Substitutions in a minibinder directed at a Flavobacterium HutD family protein

The surface covered by the binder was a patch of β-strands and adjoining loops near the C-terminus of the target, a HutD family protein from an unclassified Flavobacterium. All structures and binding outcomes below came from computation, and none from experiment.

Target sequence: MNYKIISKNNLKTTTWQGGTTTELYIFPEDTNYQERNFDFRISTAEISLEQSSFTPLPNTNRELMLLEGSIEIIHESHYSKKMNKFDIDSFKGDWKTSAKGTCIDFNIMSKEKYNGKIEALNSESKHKRHLNNTSDFLILYIYKGEILVEIENDIIQLVKGNVLVLNKKVNIEINFTKTSEIIVSKIDIK

Starting binder sequence: MSEKEKIKEKLYEELLEAILELPHIIRGFEEEIKKKGGNPEDYKIYQDMKKILRIMLRMLDFFDQ

The predicted pose of the binder on its target:
């Protein structure tokens, strides 16, 4: 099988003073966040504090997308911007970064030899989306709704909270069976 | 909405219902064969059900405009 499915009840959620963080995928799979020995890590977090700071991570890039809420993200000595649902900000992990406002976010942390990009796909007026996948990793997170994904000869049902990890450069088709919001992570080795 | 558009919308809903049900049938067959130590890919009906599902998914293209 050239892909992995992670169900919602197998995701690791950590509760902390400012909210919750759910790890969606970490690579290599035998690494962990505390040791900082991962190549890339994908997570979603619910931020309940009106003021928050990001942990500095040397030699690491961050791709951040908002899933809900509104924030002002502030990169000291670089820039600030306002973010709303599905807005994306790309920044360095060693920047001094803070945020004002509460949200649910989606984040890719990647070491320098990896490039991560986030895209939101929704069902709006279309029943089907084709993804021409040229990435080393293609990772789908079902934020809302339900889909059927076609990968080669397989058709896979994914529901809210499911994660699909594809580590093969093959095209896929996404068939929306409900009004859906899918977060797509594309990870490439430079 | 015209009468033709109402018919098209109803056909879409019926097609989508079928698309939602067939994966459950395929999974049920898959689980039963694996419990018996078999391989679902050895069964023509399993291959045929997947082919039918793919055809139904292609029929969605008619409604995607």
């Amino acid at each position: 099988m050239n892909y992995k499915i992670i169900s919602k009840n197998n995701l690791k959620t950590t509760t902390w003073q400012g909210g919750t963080t759910t790890e969606l995928y970490i690579f290599p799979e035998d690494t962990n966040y505390q040791e900082r020995n991962f190549d890339f890590r994908i997570s979603t977090a619910e931020i309940s504090l009106e003021q928050s700071s990001f942990t500095p991570l040397p030699n690491t890039n961050r791709e951040l997308m908002l899933l809900e809420g509104s924030i002002e993200i502030i990169h000291e000595s670089h820039y600030s911007k306002k973010m709303n649902k599905f807005d994306i900000d790309s920044f360095k992990g060693d920047w001094k970064t803070s945020a004002k406002g509460t949200c649910i976010d989606f984040n890719i942390m990647s070491k320098e030899k990896y490039n991560g990009k986030i895209e939101a796909l929704n069902s709006e007026s279309k029943h089907k989306r084709h993804l021409n996948n040229t990435s080393d990793f293609l990772i789908l997170y079902i934020y809302k709704g339900e889909i059927l994904v076609e990968i080669e000869n397989d058709i896979i049902q994914l529901v809210k909270g499911n994660v699909l990890v594809l580590n093969k450069k093959v095209n896929i088709e996404i068939n929306f069976t409900k009004t859906s919001e899918i977060i797509v992570s594309k990870i490439d080795i430079k | 909405m015209s009468e033709k558009e109402k018919i098209k919308e109803k056909l879409y809903e019926e097609l989508l219902e079928a698309i939602l049900e067939l994966p459950h049938i395929i999974r049920g067959f898959e689980e039963e064969i694996k419990k018996k130590g078999g391989n679902p890919e050895d069964y023509k009906i399993y291959q045929d059900m997947k082919k039918i599902l793919r055809i139904m998914l292609r029929m969605l293209d008619f409604f995607d405009q």

Each design was made from, and compared with, the best design so far, termed the template. All substitutions were in the two-helix, 65-residue binder, and residues numbered above 65 belong to the target.

1. Lys50→Met/Leu57→Gln/Arg58→Ile/Phe63→His was flagged for a predicted loss of affinity. All four positions lay in helix 2. Neither this design nor the starting binder could be placed reliably on the target, so contacts offered no explanation. The starting binder remained the template.

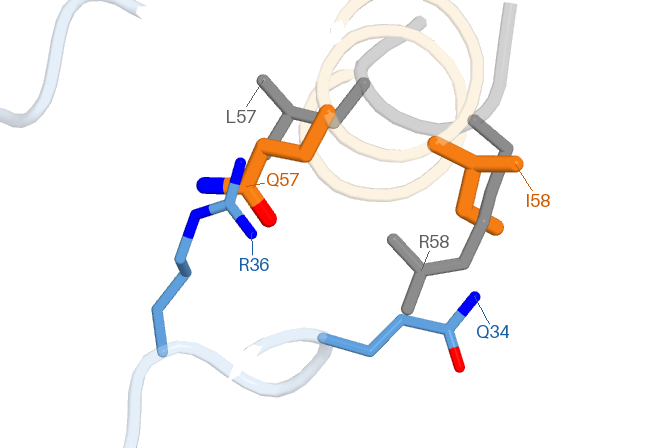
Leu57→Gln and Arg58→Ile near target Gln34 and Arg36, with the old binder laid onto the new pose (old side chains gray, new ones orange, target residues blue). The close-ups each come from a single predicted structure, whose polar contacts are dashed; a bond that most other predictions lack is treated as absent in the text.

2. The binder bearing Leu20→Asp/Ile55→Met/Phe62→Ser was predicted to engage the target more tightly, and became the template. A defined pose emerged, with Leu53 and Leu57 of helix 2 resting on target Ile155. None of the new residues touched the target consistently, however. Removing exposed hydrophobic side chains may have disfavored competing poses.

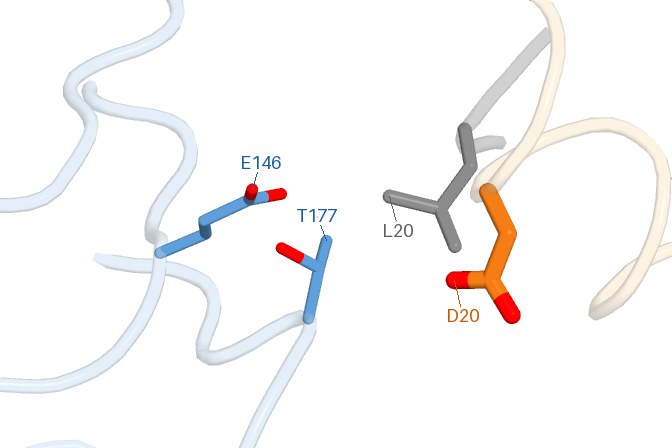
Leu20→Asp, with target Glu146 and Thr177.

3. Once His24→Phe/Arg58→Ile was made, the modelled interaction was severely undermined, and the design was dropped. His24 of helix 1 had only grazed Glu146 and Gln157. Arg58, although near the like-charged Lys128, had formed salt bridges with Glu150 and Glu173. Isoleucine cannot form these, which may explain why no reliable pose remained.

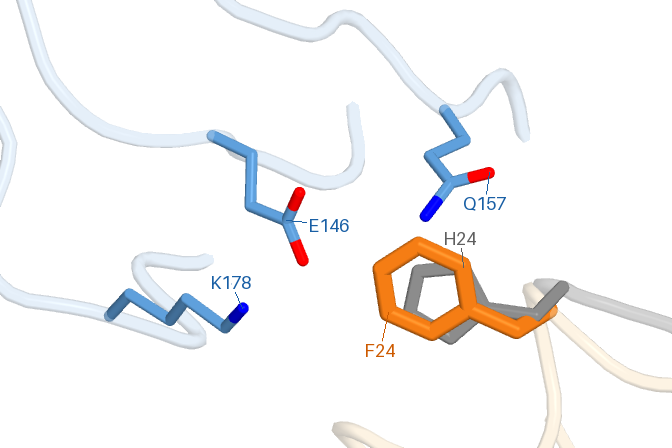
His24→Phe, with target Glu146, Gln157 and Lys178.

4. Asp20→Glu/Lys50→Arg/Leu53→Ala/Asp61→Arg was flagged for a large predicted loss of affinity and discarded, its pose unresolved. Lys50 had paired with Asp154, Leu53 had covered Leu148 and Ile155, and Asp61 had paired with Lys128. Alanine probably left the hydrophobic pair uncovered, while arginine at 61 would turn an attraction into a repulsion.

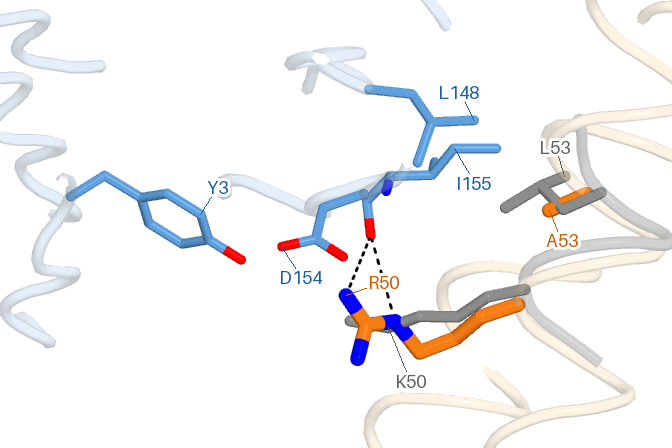
Lys50→Arg and Leu53→Ala, with target Tyr3, Leu148, Asp154 and Ile155.

5. The binder bearing Asp20→Asn/His24→Ser/Arg27→Ser/Leu57→Thr was predicted to engage the target less tightly than the template, which was retained. Arg27 had lain against Val159, and Leu57 against Glu150, Ile155 and Asn175. The shorter, polar replacements plausibly filled neither space, although the new pose was too uncertain to show this.

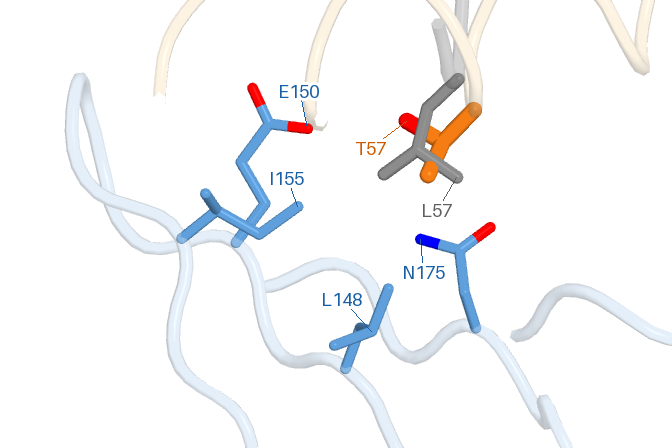
Leu57→Thr, with target Leu148, Glu150, Ile155 and Asn175.

6. Once Ile19→Ala/Leu53→Val/Arg54→Tyr/Leu57→Glu was made, the computed interaction was greatly weakened, and the template stood. Ile19 had made only slight contact, but Arg54 had hydrogen-bonded to the backbone of Glu152 and Asn153. No dependable pose survived. Likely liabilities included losing those bonds, shortening Leu53 and placing a carboxylate beside Glu150.

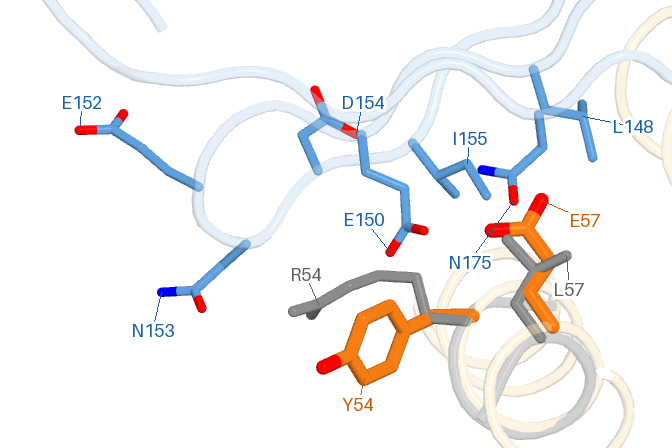
Arg54→Tyr and Leu57→Glu laid onto the earlier design's pose, with target residues including Glu150, Asn153 and Ile155.

7. Lys50→Gly/Arg54→Asn/Arg58→Lys was flagged for a steep predicted fall in affinity and was not kept. These three basic residues of helix 2 had contacted the acidic stretch from Glu150 to Ile155. Glycine and asparagine lack their charge and reach, and lysine offers fewer hydrogen-bond donors than arginine. Any of these changes could have left the pose undefined.

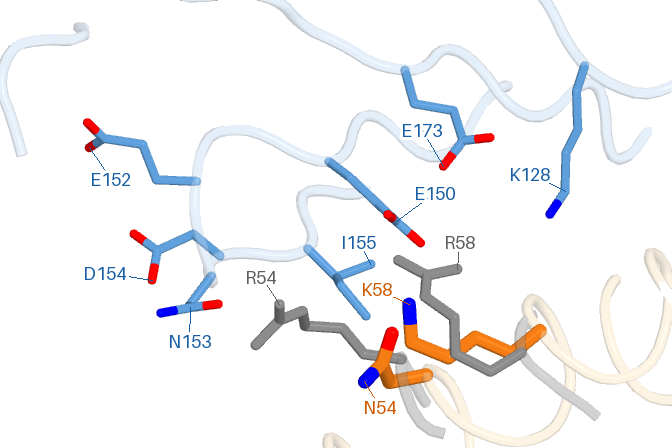
Arg54→Asn and Arg58→Lys, with target residues including Glu150, Glu152, Asn153 and Glu173.

8. The binder bearing Pro23→Glu/Leu57→Tyr was predicted to engage the target far less tightly, and was set aside without a credible pose. Pro23 had sat on Leu148 and Gln157, where a charge would be partly buried. Tyrosine may also have fitted poorly where Leu57 had lain among Glu150, Ile155 and Asn175.

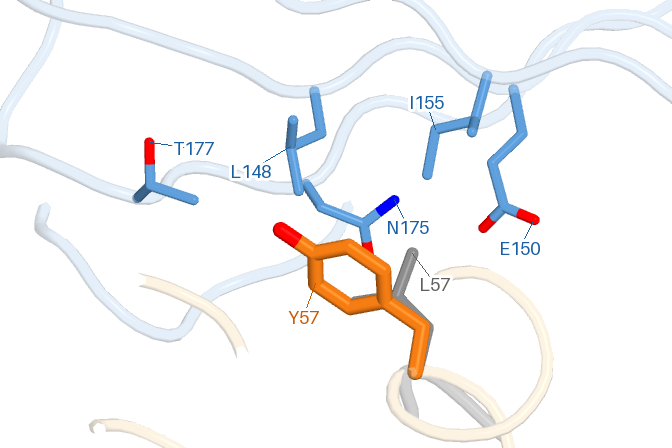
Leu57→Tyr laid onto the earlier design's pose, with target Leu148, Glu150, Ile155, Asn175 and Thr177.

9. Once Leu16→Ala/Leu22→Met/Pro23→Val/Arg27→Lys was made, the modelled interaction was greatly strengthened, and this design became the template. Position 16 moved from Lys126 to Thr177, Val23 kept the contact with Leu148, and Lys27 hydrogen-bonded to Gln157 where arginine had touched Val159. Met22 had no lasting contact. Elsewhere, Tyr12 gained His127 and the Phe176 backbone, and Ile19 settled on Thr177, while Lys50 lost its salt bridge. A smaller residue at 16 and removal of a mid-helix proline may together have seated helix 1 better.

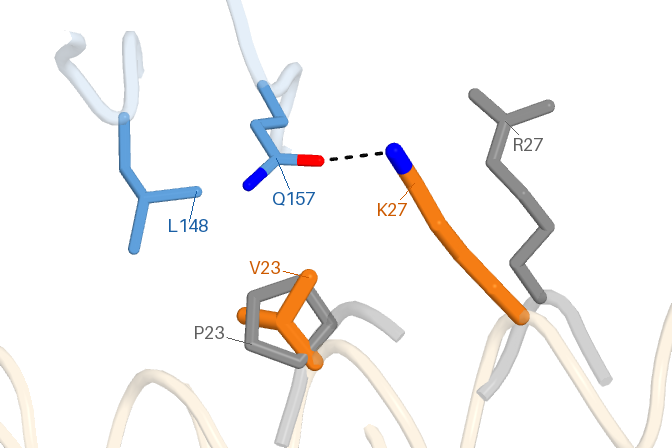
Arg27→Lys and Pro23→Val, with target Leu148 and Gln157 and the old binder laid onto the new pose.

10. Phe29→Tyr/Asp61→Gly was flagged for a predicted gain of affinity and carried forward. Position 29 stayed out of steady contact. Asp61 had by then been resting against Lys128, which glycine scarcely reached, and Asp64 gained a hydrogen bond to His127. Glycine may have let the end of helix 2 approach the target loop, but its effect was not isolated.

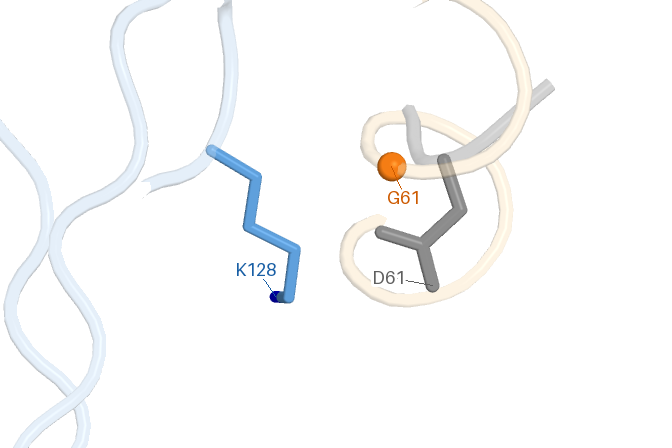
Asp61→Gly, with target Lys128.

11. The binder bearing Asp20→Met/Val23→Ile/Leu57→Pro/Asp64→Asn was predicted to engage the target much less tightly, and was rejected. The pose shifted, with position 23 moving from Leu148 to Ile155. Asp20 had by this stage bonded to Thr177 and Lys178, whereas methionine only packed against the surface. Pro57, which probably distorted helix 2, lost Asn175 and a backbone hydrogen bond to Lys128. Asn64 bonded to the Lys126 backbone in place of the aspartate's bonds to His127 and Lys128.

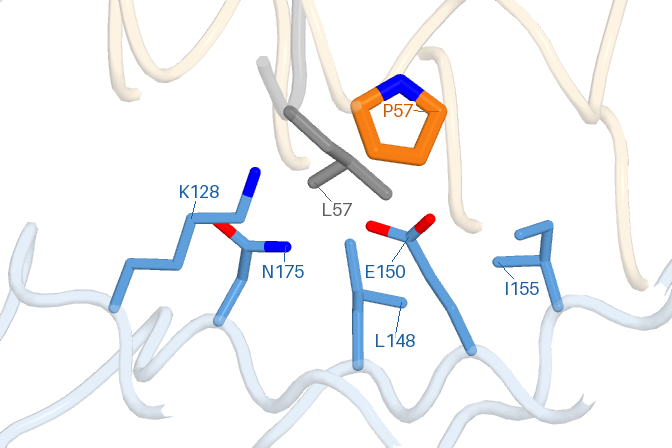
Leu57→Pro, with target Lys128, Leu148, Glu150, Ile155 and Asn175.

12. Once Leu57→Asn/Leu60→Val/Phe63→His was made, the predicted interaction was badly undermined, and the template was kept. Both leucines had packed against Asn175, while Phe63 had only brushed His127. Shortening both leucines probably removed much of the nonpolar contact of helix 2, and the binder could no longer be placed with confidence.

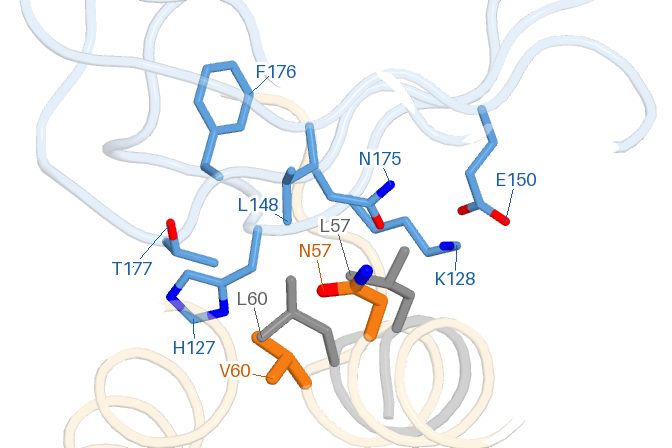
Leu57→Asn and Leu60→Val laid onto the earlier design's pose, with target residues including Glu150 and Asn175.

13. Asp20→Glu/Arg54→Glu/Asp64→Leu was flagged for a large predicted loss of affinity and discarded, its pose uncertain. Glutamate at 20 kept the charge but may have reached too near Glu146. Glutamate at 54 could not donate the arginine's hydrogen bond to the Asn153 backbone, nor could a leucine side chain bond to His127.

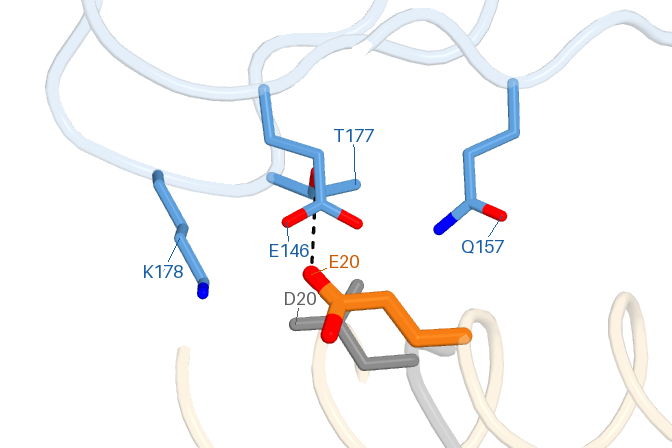
Asp20→Glu, with target Glu146, Gln157, Thr177 and Lys178.

14. The binder bearing Ala16→Ser/Val23→Ser/Lys27→His/Leu57→Ile was predicted to engage the target far less tightly, and was dropped for lack of any advantage or reliable pose. The serines put hydroxyls where nonpolar groups had met Thr177 and Leu148, and histidine may have fallen short of Gln157. Isoleucine kept the hydrophobicity of Leu57 but changed its branching; its contribution could not be separated.

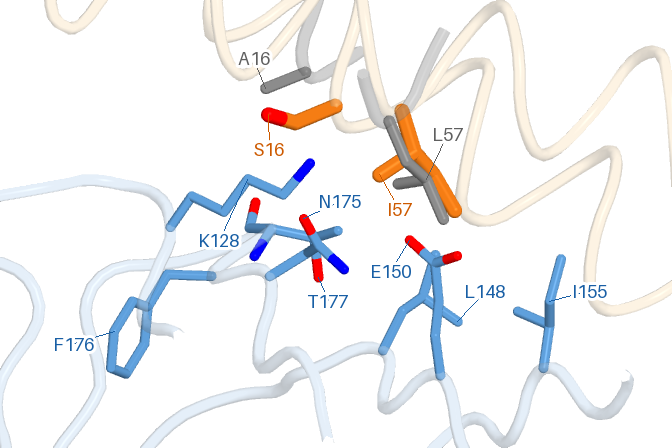
Leu57→Ile and Ala16→Ser, with target residues including Ile155, Asn175 and Thr177.

15. Once Tyr12→Ala/Ile33→Met was made, the modelled interaction was preserved at about the level of the template, which was retained. Ala12 lost the hydrogen bond to the Phe176 backbone and hardly touched His127, while position 33 had no steady contact either way. The Leu57–Lys128 bond and Leu60–Asn175 contact also lapsed. These contacts thus appeared dispensable here.

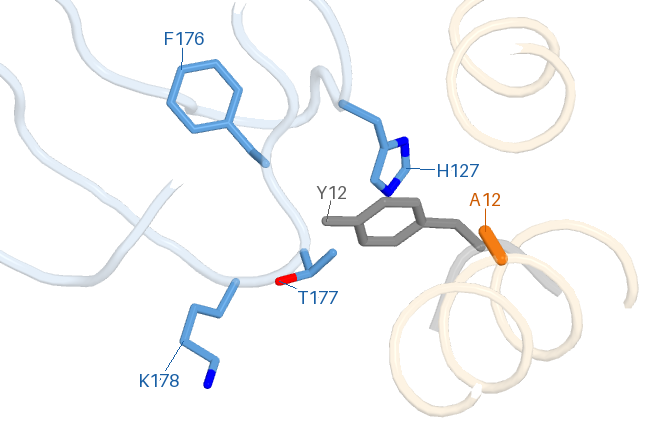
Tyr12→Ala, with target His127, Phe176, Thr177 and Lys178.

16. Tyr12→Lys/Asp20→Arg/Leu60→Gln was flagged for a sharp predicted drop in affinity and was not adopted. Lys12 only skimmed His127, and Gln60 moved from Asn175 to His127. Arg20 bonded to the Thr177 backbone but lost the salt bridge with Lys178, and the contacts of Ala16 and Lys27 disappeared. Since Tyr12 had seemed dispensable, added positive charge near the target's lysines was a plausible cause.

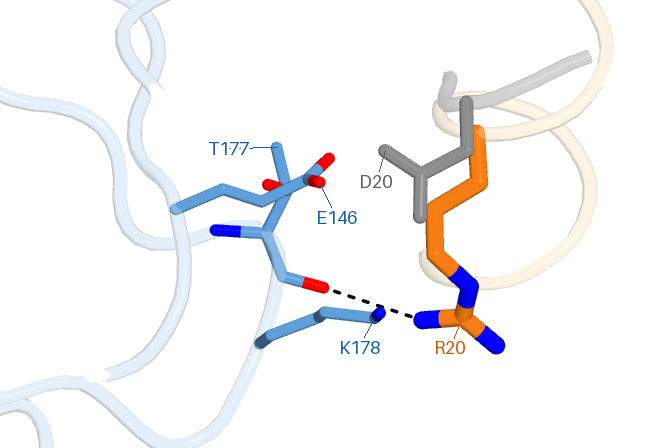
Asp20→Arg, with target Glu146, Thr177 and Lys178.

17. The binder bearing Ala16→Asn/Val23→Phe/Leu57→Asn/Asp64→Glu was predicted to engage the target much less tightly, lacked a dependable pose and was discarded. Larger residues at 16 and 23 may have crowded Thr177 and Leu148. Asparagine made position 57 polar, and the longer glutamate may have overshot the hydrogen bonds of Asp64 to His127 and Lys128.

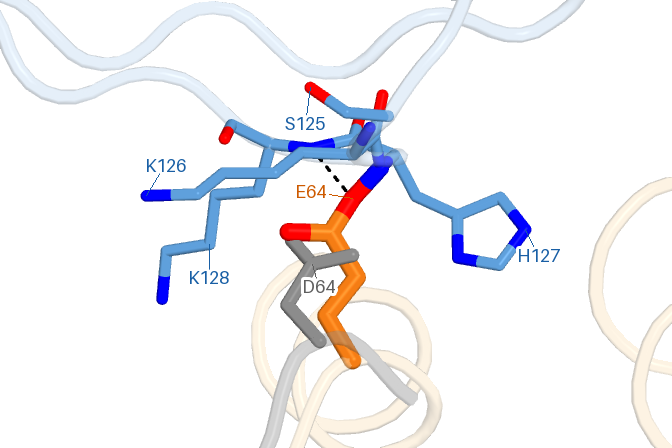
Asp64→Glu, with target Ser125, Lys126, His127 and Lys128.

Design 10 was the best overall, with a confidently modelled interface and far better predicted binding than the starting binder. It combined Leu20→Asp/Ile55→Met/Phe62→Ser, Leu16→Ala/Leu22→Met/Pro23→Val/Arg27→Lys and Phe29→Tyr/Asp61→Gly.

Final binder sequence: MSEKEKIKEKLYEELAEAIDEMVHIIKGYEEEIKKKGGNPEDYKIYQDMKKILRMMLRMLGSFDQ

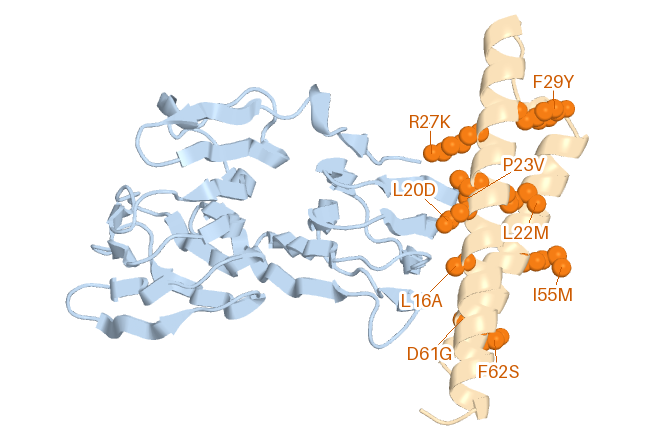
The final complex, with the target pale blue, the binder pale orange and side chains differing from the start as orange spheres.

The predictions favored an aliphatic center on the target's strands: binder Val23 on Leu148, Leu53 on Ile155, and Leu57 among Glu150, Ile155 and Asn175, with a small Ala16 and Ile19 against Thr177. Around it they favored matched polar groups: Asp20 for Thr177 and Lys178, Lys27 for Gln157, Arg54 for the Asn153 backbone, and Asp64 for His127 and the adjacent backbone. Glycine suited position 61, and Tyr12 appeared optional. Disfavored designs carried replacements of Leu57, shorter residues at 53, polar or bulky residues at 23, or replacements of Asp20, Arg54 or Asp64. Because substitutions always came in groups, these preferences remained inferences about individual positions.